User: The target is a DUF4097 domain-containing protein from an Acidobacteriota bacterium.

Target sequence: MNGPITLTNIHNGHVEISSVGGEVVLNSVSGPLVSVTSTSGKIHYDGDFGTGGDYKLTSHTGDIEAIIPADASFDVIAKSMRGDVQNDFPLQPKKHITFVPEKGRSFVGTAGKAASSVLLRTVSGKIRLKKR

Starting nanobody, numbered sequentially along the chain: QVQLVESGGGLVQAGGSLRLSCAASRSISSIDLMGWYRQAPGKQRELVADITNGGSTKYADSVKGRFTIARDNAKNTAYLQMNSLKPEDTAVYYCNADSLAWPVDYLWGQGTQVTVSS

The predicted pose of the binder on its target:
Amino acid sequence: MNGPITLTNIHNGHVEISSVGGEVVLNSVSGPLVSVTSTSGKIHYDGDFGTGGDYKLTSHTGDIEAIIPADASFDVIAKSMRGDVQNDFPLQPKKHITFVPEKGRSFVGTAGKAASSVLLRTVSGKIRLKKR
Amino acid sequence: QVQLVESGGGLVQAGGSLRLSCAASRSISSIDLMGWYRQAPGKQRELVADITNGGSTKYADSVKGRFTIARDNAKNTAYLQMNSLKPEDTAVYYCNADSLAWPVDYLWGQGTQVTVSS
Repeated sequence: MNGPITLTNIHNGHVEISSVGGEVVLNSVSGPLVSVTSTSGKIHYDGDFGTGGDYKLTSHTGDIEAIIPADASFDVIAKSMRGDVQNDFPLQPKKHITFVPEKGRSFVGTAGKAASSVLLRTVSGKIRLKKR
Repeated sequence: QVQLVESGGGLVQAGGSLRLSCAASRSISSIDLMGWYRQAPGKQRELVADITNGGSTKYADSVKGRFTIARDNAKNTAYLQMNSLKPEDTAVYYCNADSLAWPVDYLWGQGTQVTVSS
């Protein structure tokens, strides 16, 4: 897929998107499974990482931005292999860490009660986890 | 699981050269980034150079112009050519490989010692 993709107001969804170059925008998208893979397009998620969901946003060179309510509850693993990461959420550290995070390249931890599982990965892009 | 096997370290005089190799134990197409880090005694591990599957390279400022990283994707092997070596380059050099298919962990070699004498 090589063009912009926008999904809006999908709940209890099983969403799987593969894109090459177009921006992927998810507005109010939640469910047990949300998985986006992009080669170079930006991935923008404006939602809530709804309770019990599995959220995976992955790109090669594209930036990943997630705008989430301040009271959201999730476990997150975010890593850019080359790019900067920024995280607005106070994260509780996990008890067992199996790798040494590079400062500025990753953040890992729990926001709230760890209801949902979130994975944000890119090779070269930036990752931004922002409060709404 | 993929294992990383490093070779090419050793003792060398200042101004000399070494070539490090790092090979994955199996051919896989999912390695998105291979590279080298180094750690001197009492210091934090630092990036030396890396190279993407597509051939894009990045170097630490302290090694630009002296070190060259290359990759053979068919063999999942990375090479670090280190020229004009300085005593400050003395460290354990670690090969690293990472993939978008590996959400939490990524691979490290056991390290190879590079010692540069005056």

Reply: All structures and effects here are computed rather than measured, with each effect resting on how a structure prediction model rates the interface.

User: What does L100G+P103Y do in the first trial?

Reply: It is predicted to bind far worse than the template, meaning the best design so far. Both positions lie in the binder's CDR3 loop. Leu100 nestles against the target's Thr58, His60, Met81, Arg121, Thr122 and Val123, while Pro103 makes a backbone hydrogen bond to the target's Arg121. The variant has no reliable pose, and this trial cannot separate the two substitutions.

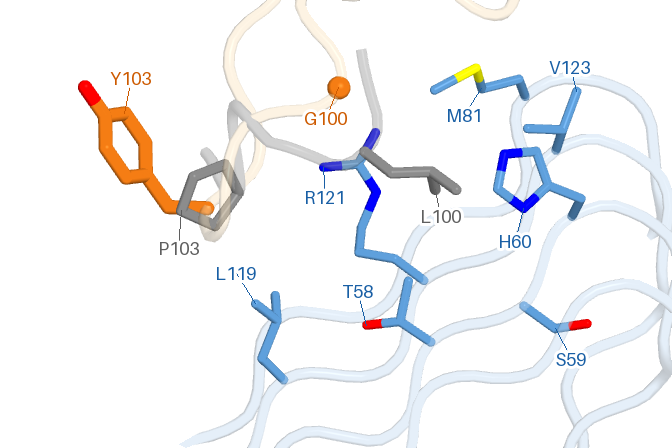
L100G+P103Y overlaid on the template's pose near target His60, Met81 and Arg121, with old side chains gray, new ones orange and target residues blue. Each close-up shows one of several predicted models, with close polar atoms joined by dashes; the discussion ignores those that don't recur across predictions.

User: And D98T+L100G?

Reply: This pair is predicted to bind worse. In CDR3, Asp98 forms salt bridges with the target's Lys79 and Arg121 and touches its Met81. Threonine lacks that negative charge, and glycine again removes the leucine side chain. Either loss could matter, but the model cannot place the variant with confidence.

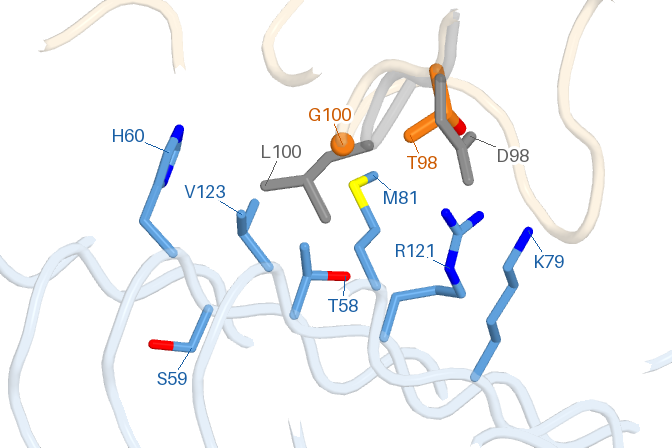
D98T+L100G overlaid on the template's pose, with target Lys79, Met81 and Arg121.

User: What about D32W, in CDR1?

Reply: The design is predicted to bind much worse. Asp32 hydrogen-bonds to the target's His60 and rests against its Met81 and Val123. No dependable pose emerges with tryptophan, whose large ring may not fit among these loop residues.

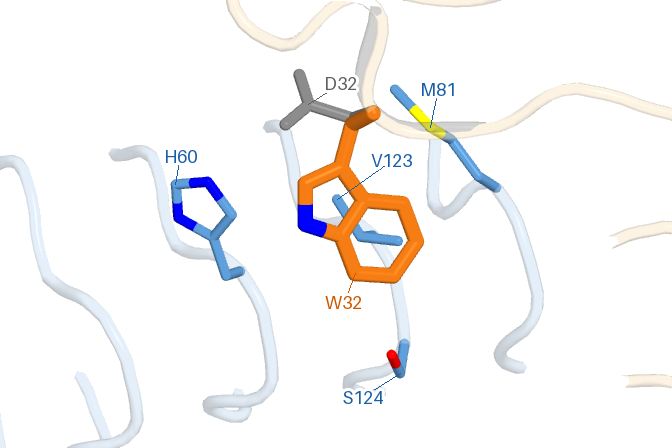
D32W overlaid on the template's pose, with target His60, Met81 and Val123.

User: How does L33P+P103M fare?

Reply: It is predicted to bind far worse, and its placement is uncertain. In the template, CDR1's Leu33 leans on the target's Met81, and Pro103 has its backbone bond to the target's Arg121. One substitution adds a proline and the other removes one, so either might reshape a loop.

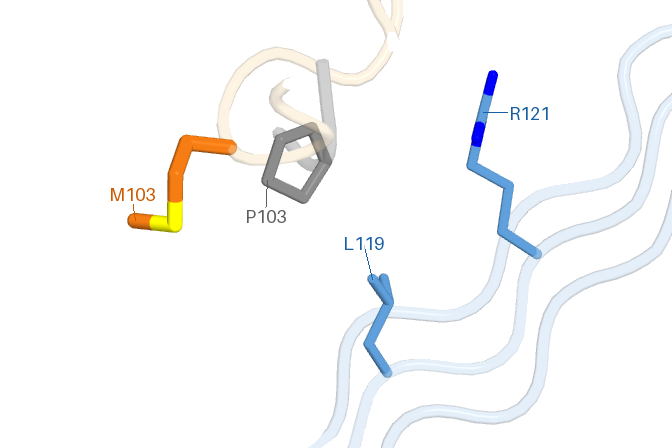
The P103M substitution, with target Leu119 and Arg121.

User: What happens with L100G alone?

Reply: On its own it is predicted to bind far worse, again without a trustworthy pose. Glycine leaves no side chain to cover the target patch around Met81, Arg121 and Val123, and probably loosens CDR3 too. This substitution is enough to account for the first trial, so P103Y cannot be judged from that result.

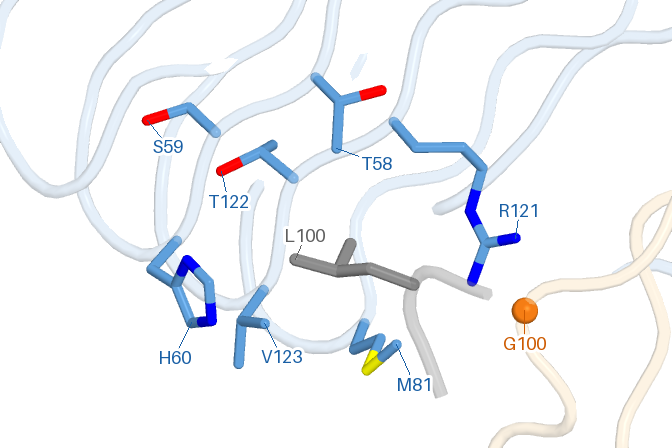
L100G overlaid on the template's pose, with target His60, Met81, Arg121 and Val123.

User: What does S56Y do in CDR2?

Reply: With tyrosine, the nanobody is predicted to bind much worse. Ser56 hydrogen-bonds to the target's Arg82 through both backbone and side chain. Tyrosine also carries a hydroxyl, but much farther from the backbone, so it probably cannot reproduce that close geometry. The model finds no convincing pose.

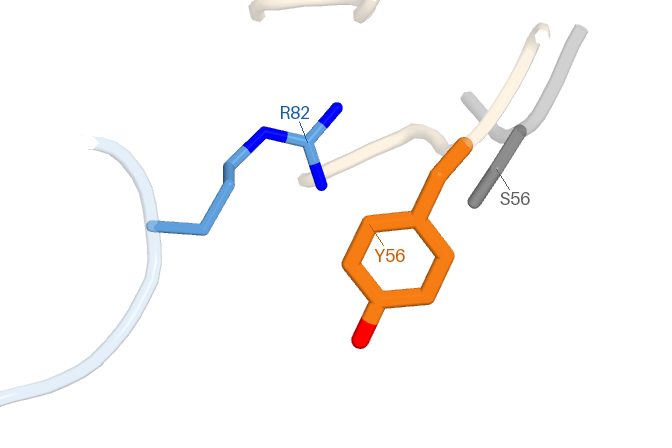
S56Y beside target Arg82.

User: And S56W?

Reply: It too is predicted to bind far worse, with no reliable placement. Aromatic rings can stack against arginine, but nothing here suggests that this replaces serine's hydrogen bonding to the target's Arg82. Bulk is a plausible obstacle.

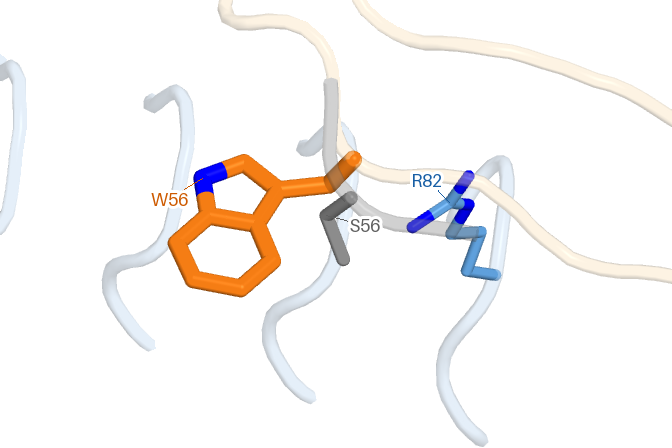
S56W beside target Arg82.

User: What about S56Q?

Reply: Glutamine is predicted to bind worse, though less severely than the aromatics. It keeps the backbone bond to the target's Arg82 but loses the side-chain one. Elsewhere, binder Asp32 lets go of target His60 and Val123, and binder Pro103 loses its bond to target Arg121. Position 56 appears to need a side chain that is short as well as polar.

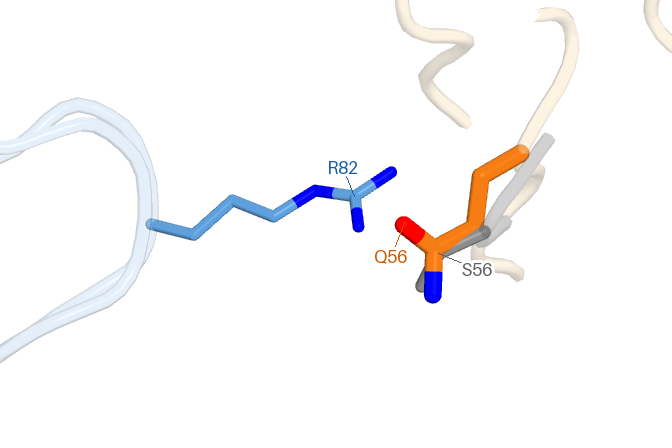
S56Q beside target Arg82.

User: How does Y106F compare?

Reply: It is predicted to bind about as well as the template, which stays unchanged. Tyr106, in CDR3, lies against the target's Lys79 and Phe99, whereas phenylalanine only grazes Lys79 and Val100. The hydrogen bonds from binder Asp32 and Pro103 also disappear. Neither those bonds nor the tyrosine's packing seem essential.

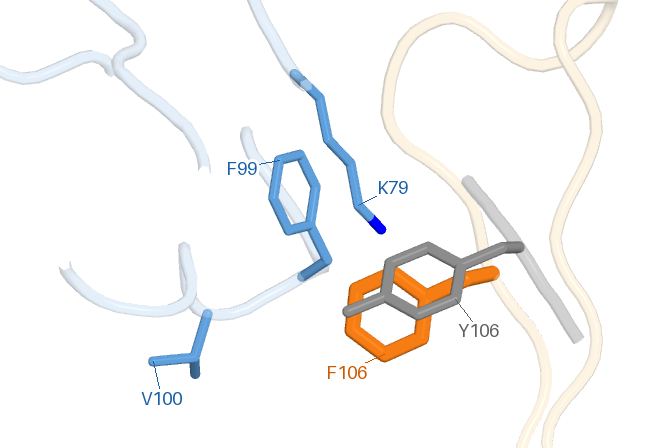
Y106F with target Lys79, Phe99 and Val100.

User: What does S99F do?

Reply: This CDR3 variant is predicted to bind worse. Ser99 only brushes the target's Met81 and Arg121. Phe99 gains a backbone bond to Arg121, but binder Pro103 loses its own, and binder Asp32 leaves target Val123. Binder Lys58 also moves away from the like charge of target Arg105. The ring adds no clear packing and may disturb the loop.

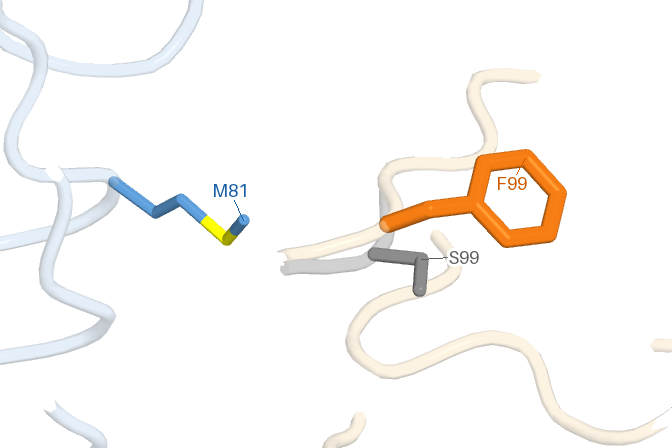
S99F beside target Met81.

User: And L100T?

Reply: Threonine is predicted to bind about the same. Of leucine's target contacts, it retains just Arg121 and Thr122, and the hydrogen bonds from binder Asp32 and Pro103 are lost. Given the glycine result, position 100 seems to need some side chain for packing or loop shape, though not leucine's full reach.

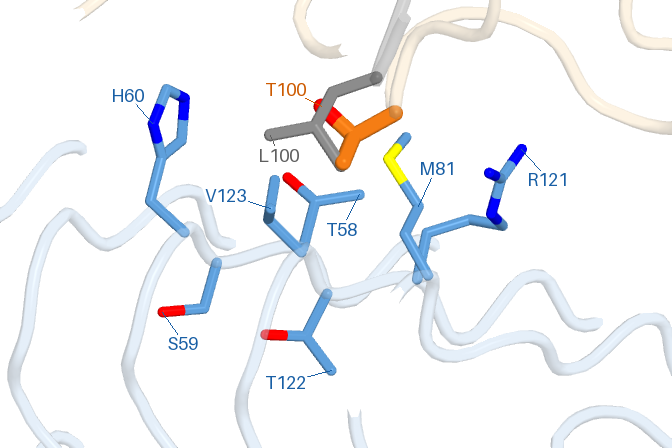
L100T with target Met81, Arg121, Thr122 and Val123.

User: What about D32N?

Reply: Predicted binding is essentially unchanged. Asparagine still rests on the target's Met81 and Val123 but drops the hydrogen bond to His60, while binder Leu100 loses touch with target Thr122. Together with D32W, this suggests that size matters more than charge at position 32.

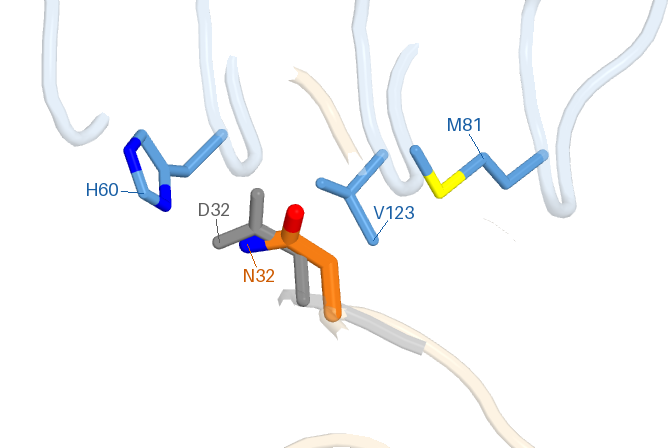
D32N with target His60, Met81 and Val123.

User: How does L100F+P103L fare?

Reply: It is predicted to bind about as well as the template, in a shifted pose. Phe100 keeps the target's Met81, Arg121, Thr122 and Val123, trading Thr58 and His60 for Lys79. Leu103 lacks proline's bond to Arg121 and only skims the target's Ile77, Lys79 and Ile97. Binder Asp32 loses target His60 and Val123, while binder Lys58 moves from target Arg105 to Arg82. Gains and losses may cancel, and neither substitution is kept.

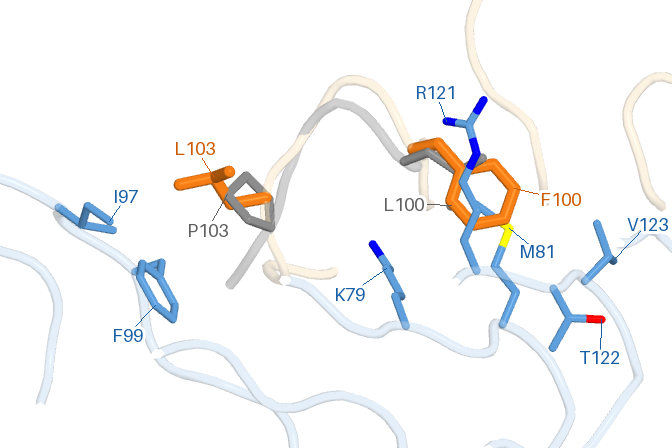
L100F+P103L with the template overlaid on the new pose, near target Lys79, Met81, Ile97 and Arg121.

User: What does P103R do?

Reply: It is predicted to bind better and becomes the template. In place of proline's backbone bond to the target's Arg121, arginine forms a salt bridge with target Asp54, hydrogen-bonds to Ser117 and lies along Leu119, though it also nears the positive Lys56. Binder Asp32 loses target His60 and Val123, and binder Leu100 loses target Thr58. A long side chain with a polar tip plausibly suits this mix of polar and hydrophobic residues.

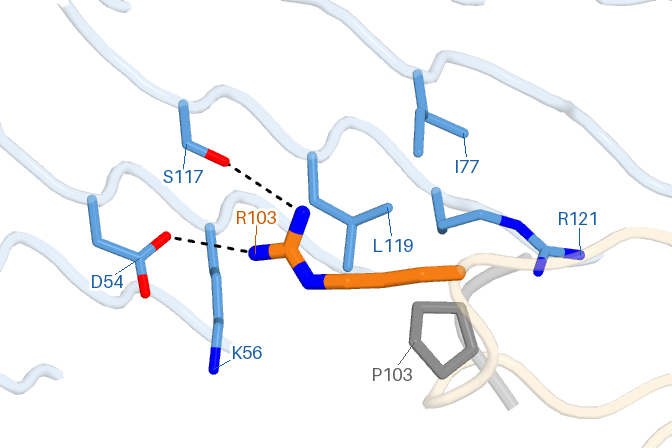
P103R with target Asp54, Lys56, Ser117 and Leu119.

User: What happens with Y106S on that template?

Reply: The design is predicted to bind better, so Ser106 is carried forward. Tyrosine here presses on the target's Lys79, while serine makes only glancing contact with Lys79 and Phe99. The new packing is elsewhere: binder Asp32 on target Val123, binder Leu33 on target Arg82, and binder Tyr37 on target Pro101. Removing the ring, which phenylalanine retained, may let the nanobody settle differently. Arg103 loses its salt bridge to target Asp54, so that bridge appears dispensable.

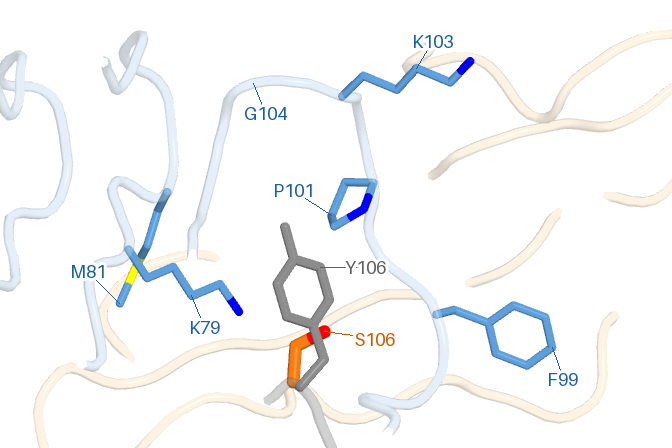
Y106S with target Lys79, Phe99 and Pro101.

User: And V104L+D105N?

Reply: This CDR3 pair is predicted to bind better and joins the template. Val104 contacts the target's Ile77, Ile97 and Val108. Leucine exchanges Ile97 for Lys79 and Phe99 and preserves a backbone hydrogen bond to Lys79. Asp105 touches target Ile97 and bonds to the backbone of target Thr98, whereas asparagine only brushes that region. Binder Tyr37 and Trp108 both leave target Pro101. Leucine may fill the largely hydrophobic patch better, but neither substitution is tested alone.

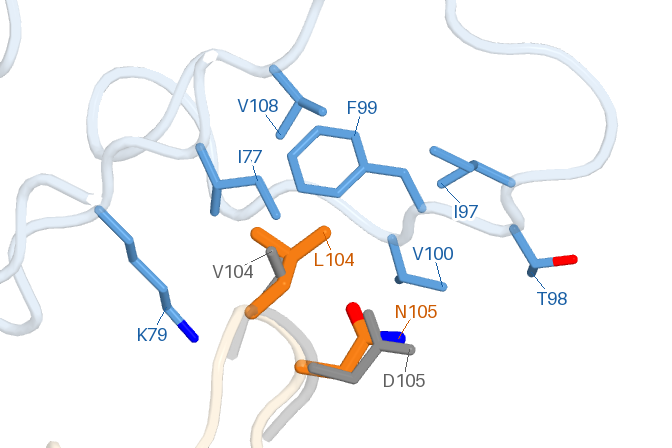
V104L+D105N with target Ile77, Lys79, Thr98, Phe99 and Val108.

User: What about L33P+T57I?

Reply: The variant is predicted to bind far worse and is not kept. Leu33 sits against the target's Met81 and Arg82, but proline reaches only Met81, and the neighboring binder Asp32 loses Met81. In CDR2, isoleucine at 57 grazes target Arg82 just as threonine does. Binder Trp108 gains contact with target Glu102. Proline may distort CDR1, which would also fit the earlier L33P pair, although it is never isolated.

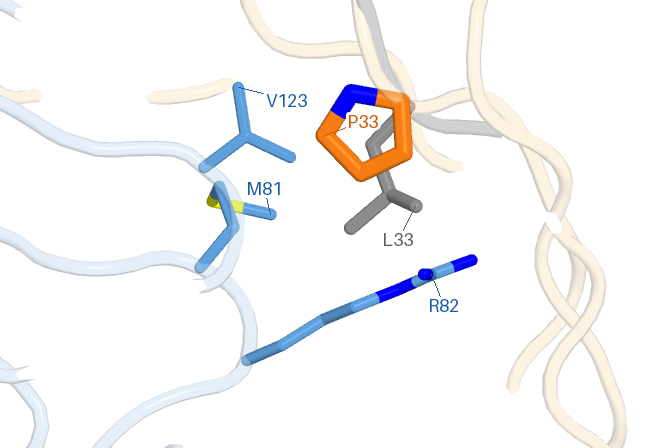
The L33P substitution, with target Met81, Arg82 and Val123.

User: Which design is best overall?

Reply: The one carrying P103R+V104L+D105N+Y106S, all in CDR3. It is predicted to bind far better than the starting nanobody, with a confidently modelled interface.

Final sequence: QVQLVESGGGLVQAGGSLRLSCAASRSISSIDLMGWYRQAPGKQRELVADITNGGSTKYADSVKGRFTIARDNAKNTAYLQMNSLKPEDTAVYYCNADSLAWRLNSLWGQGTQVTVSS

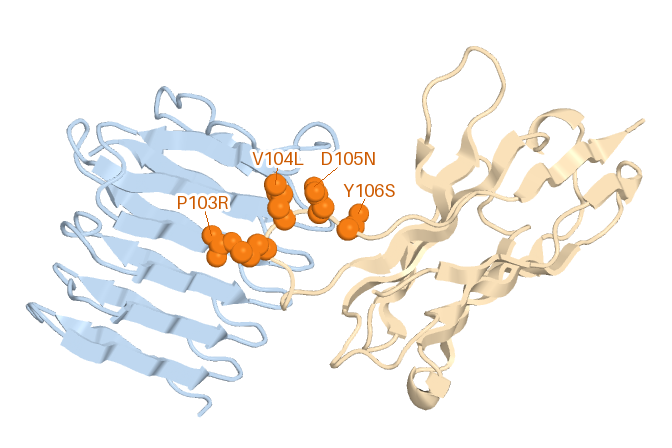
The final complex, with the target pale blue, the binder pale orange and side chains that differ from the start as orange spheres.

User: What does this target want from a binder?

Reply: The predictions favor acidic side chains facing its basic residues: binder Asp50 pairs with target Arg82, and binder Asp98 with target Lys79 and Arg121. These roles are inferred from the structures, since neither position is changed alone. Arg82 also appears to want a short hydrogen-bonding partner, Ser56.

Around the target's Met81 and Val123, they favor a compact aspartate or asparagine at binder position 32, with leucines at 33 and 100. Position 100 tolerates threonine, and phenylalanine alongside P103L.

Further along CDR3, they favor arginine at 103, leucine at 104 together with asparagine at 105, and a small serine at 106. In the final model, binder Leu104 covers target Ile77, Lys79, Phe99 and Val108, with a backbone bond to Lys79. Binder Trp102 and Arg103 make backbone bonds to target Arg121, so why arginine's side chain helps remains uncertain.

The predictions argue against glycine at binder position 100, tryptophan at 32, phenylalanine at 99, long or aromatic side chains at 56, and probably proline at 33.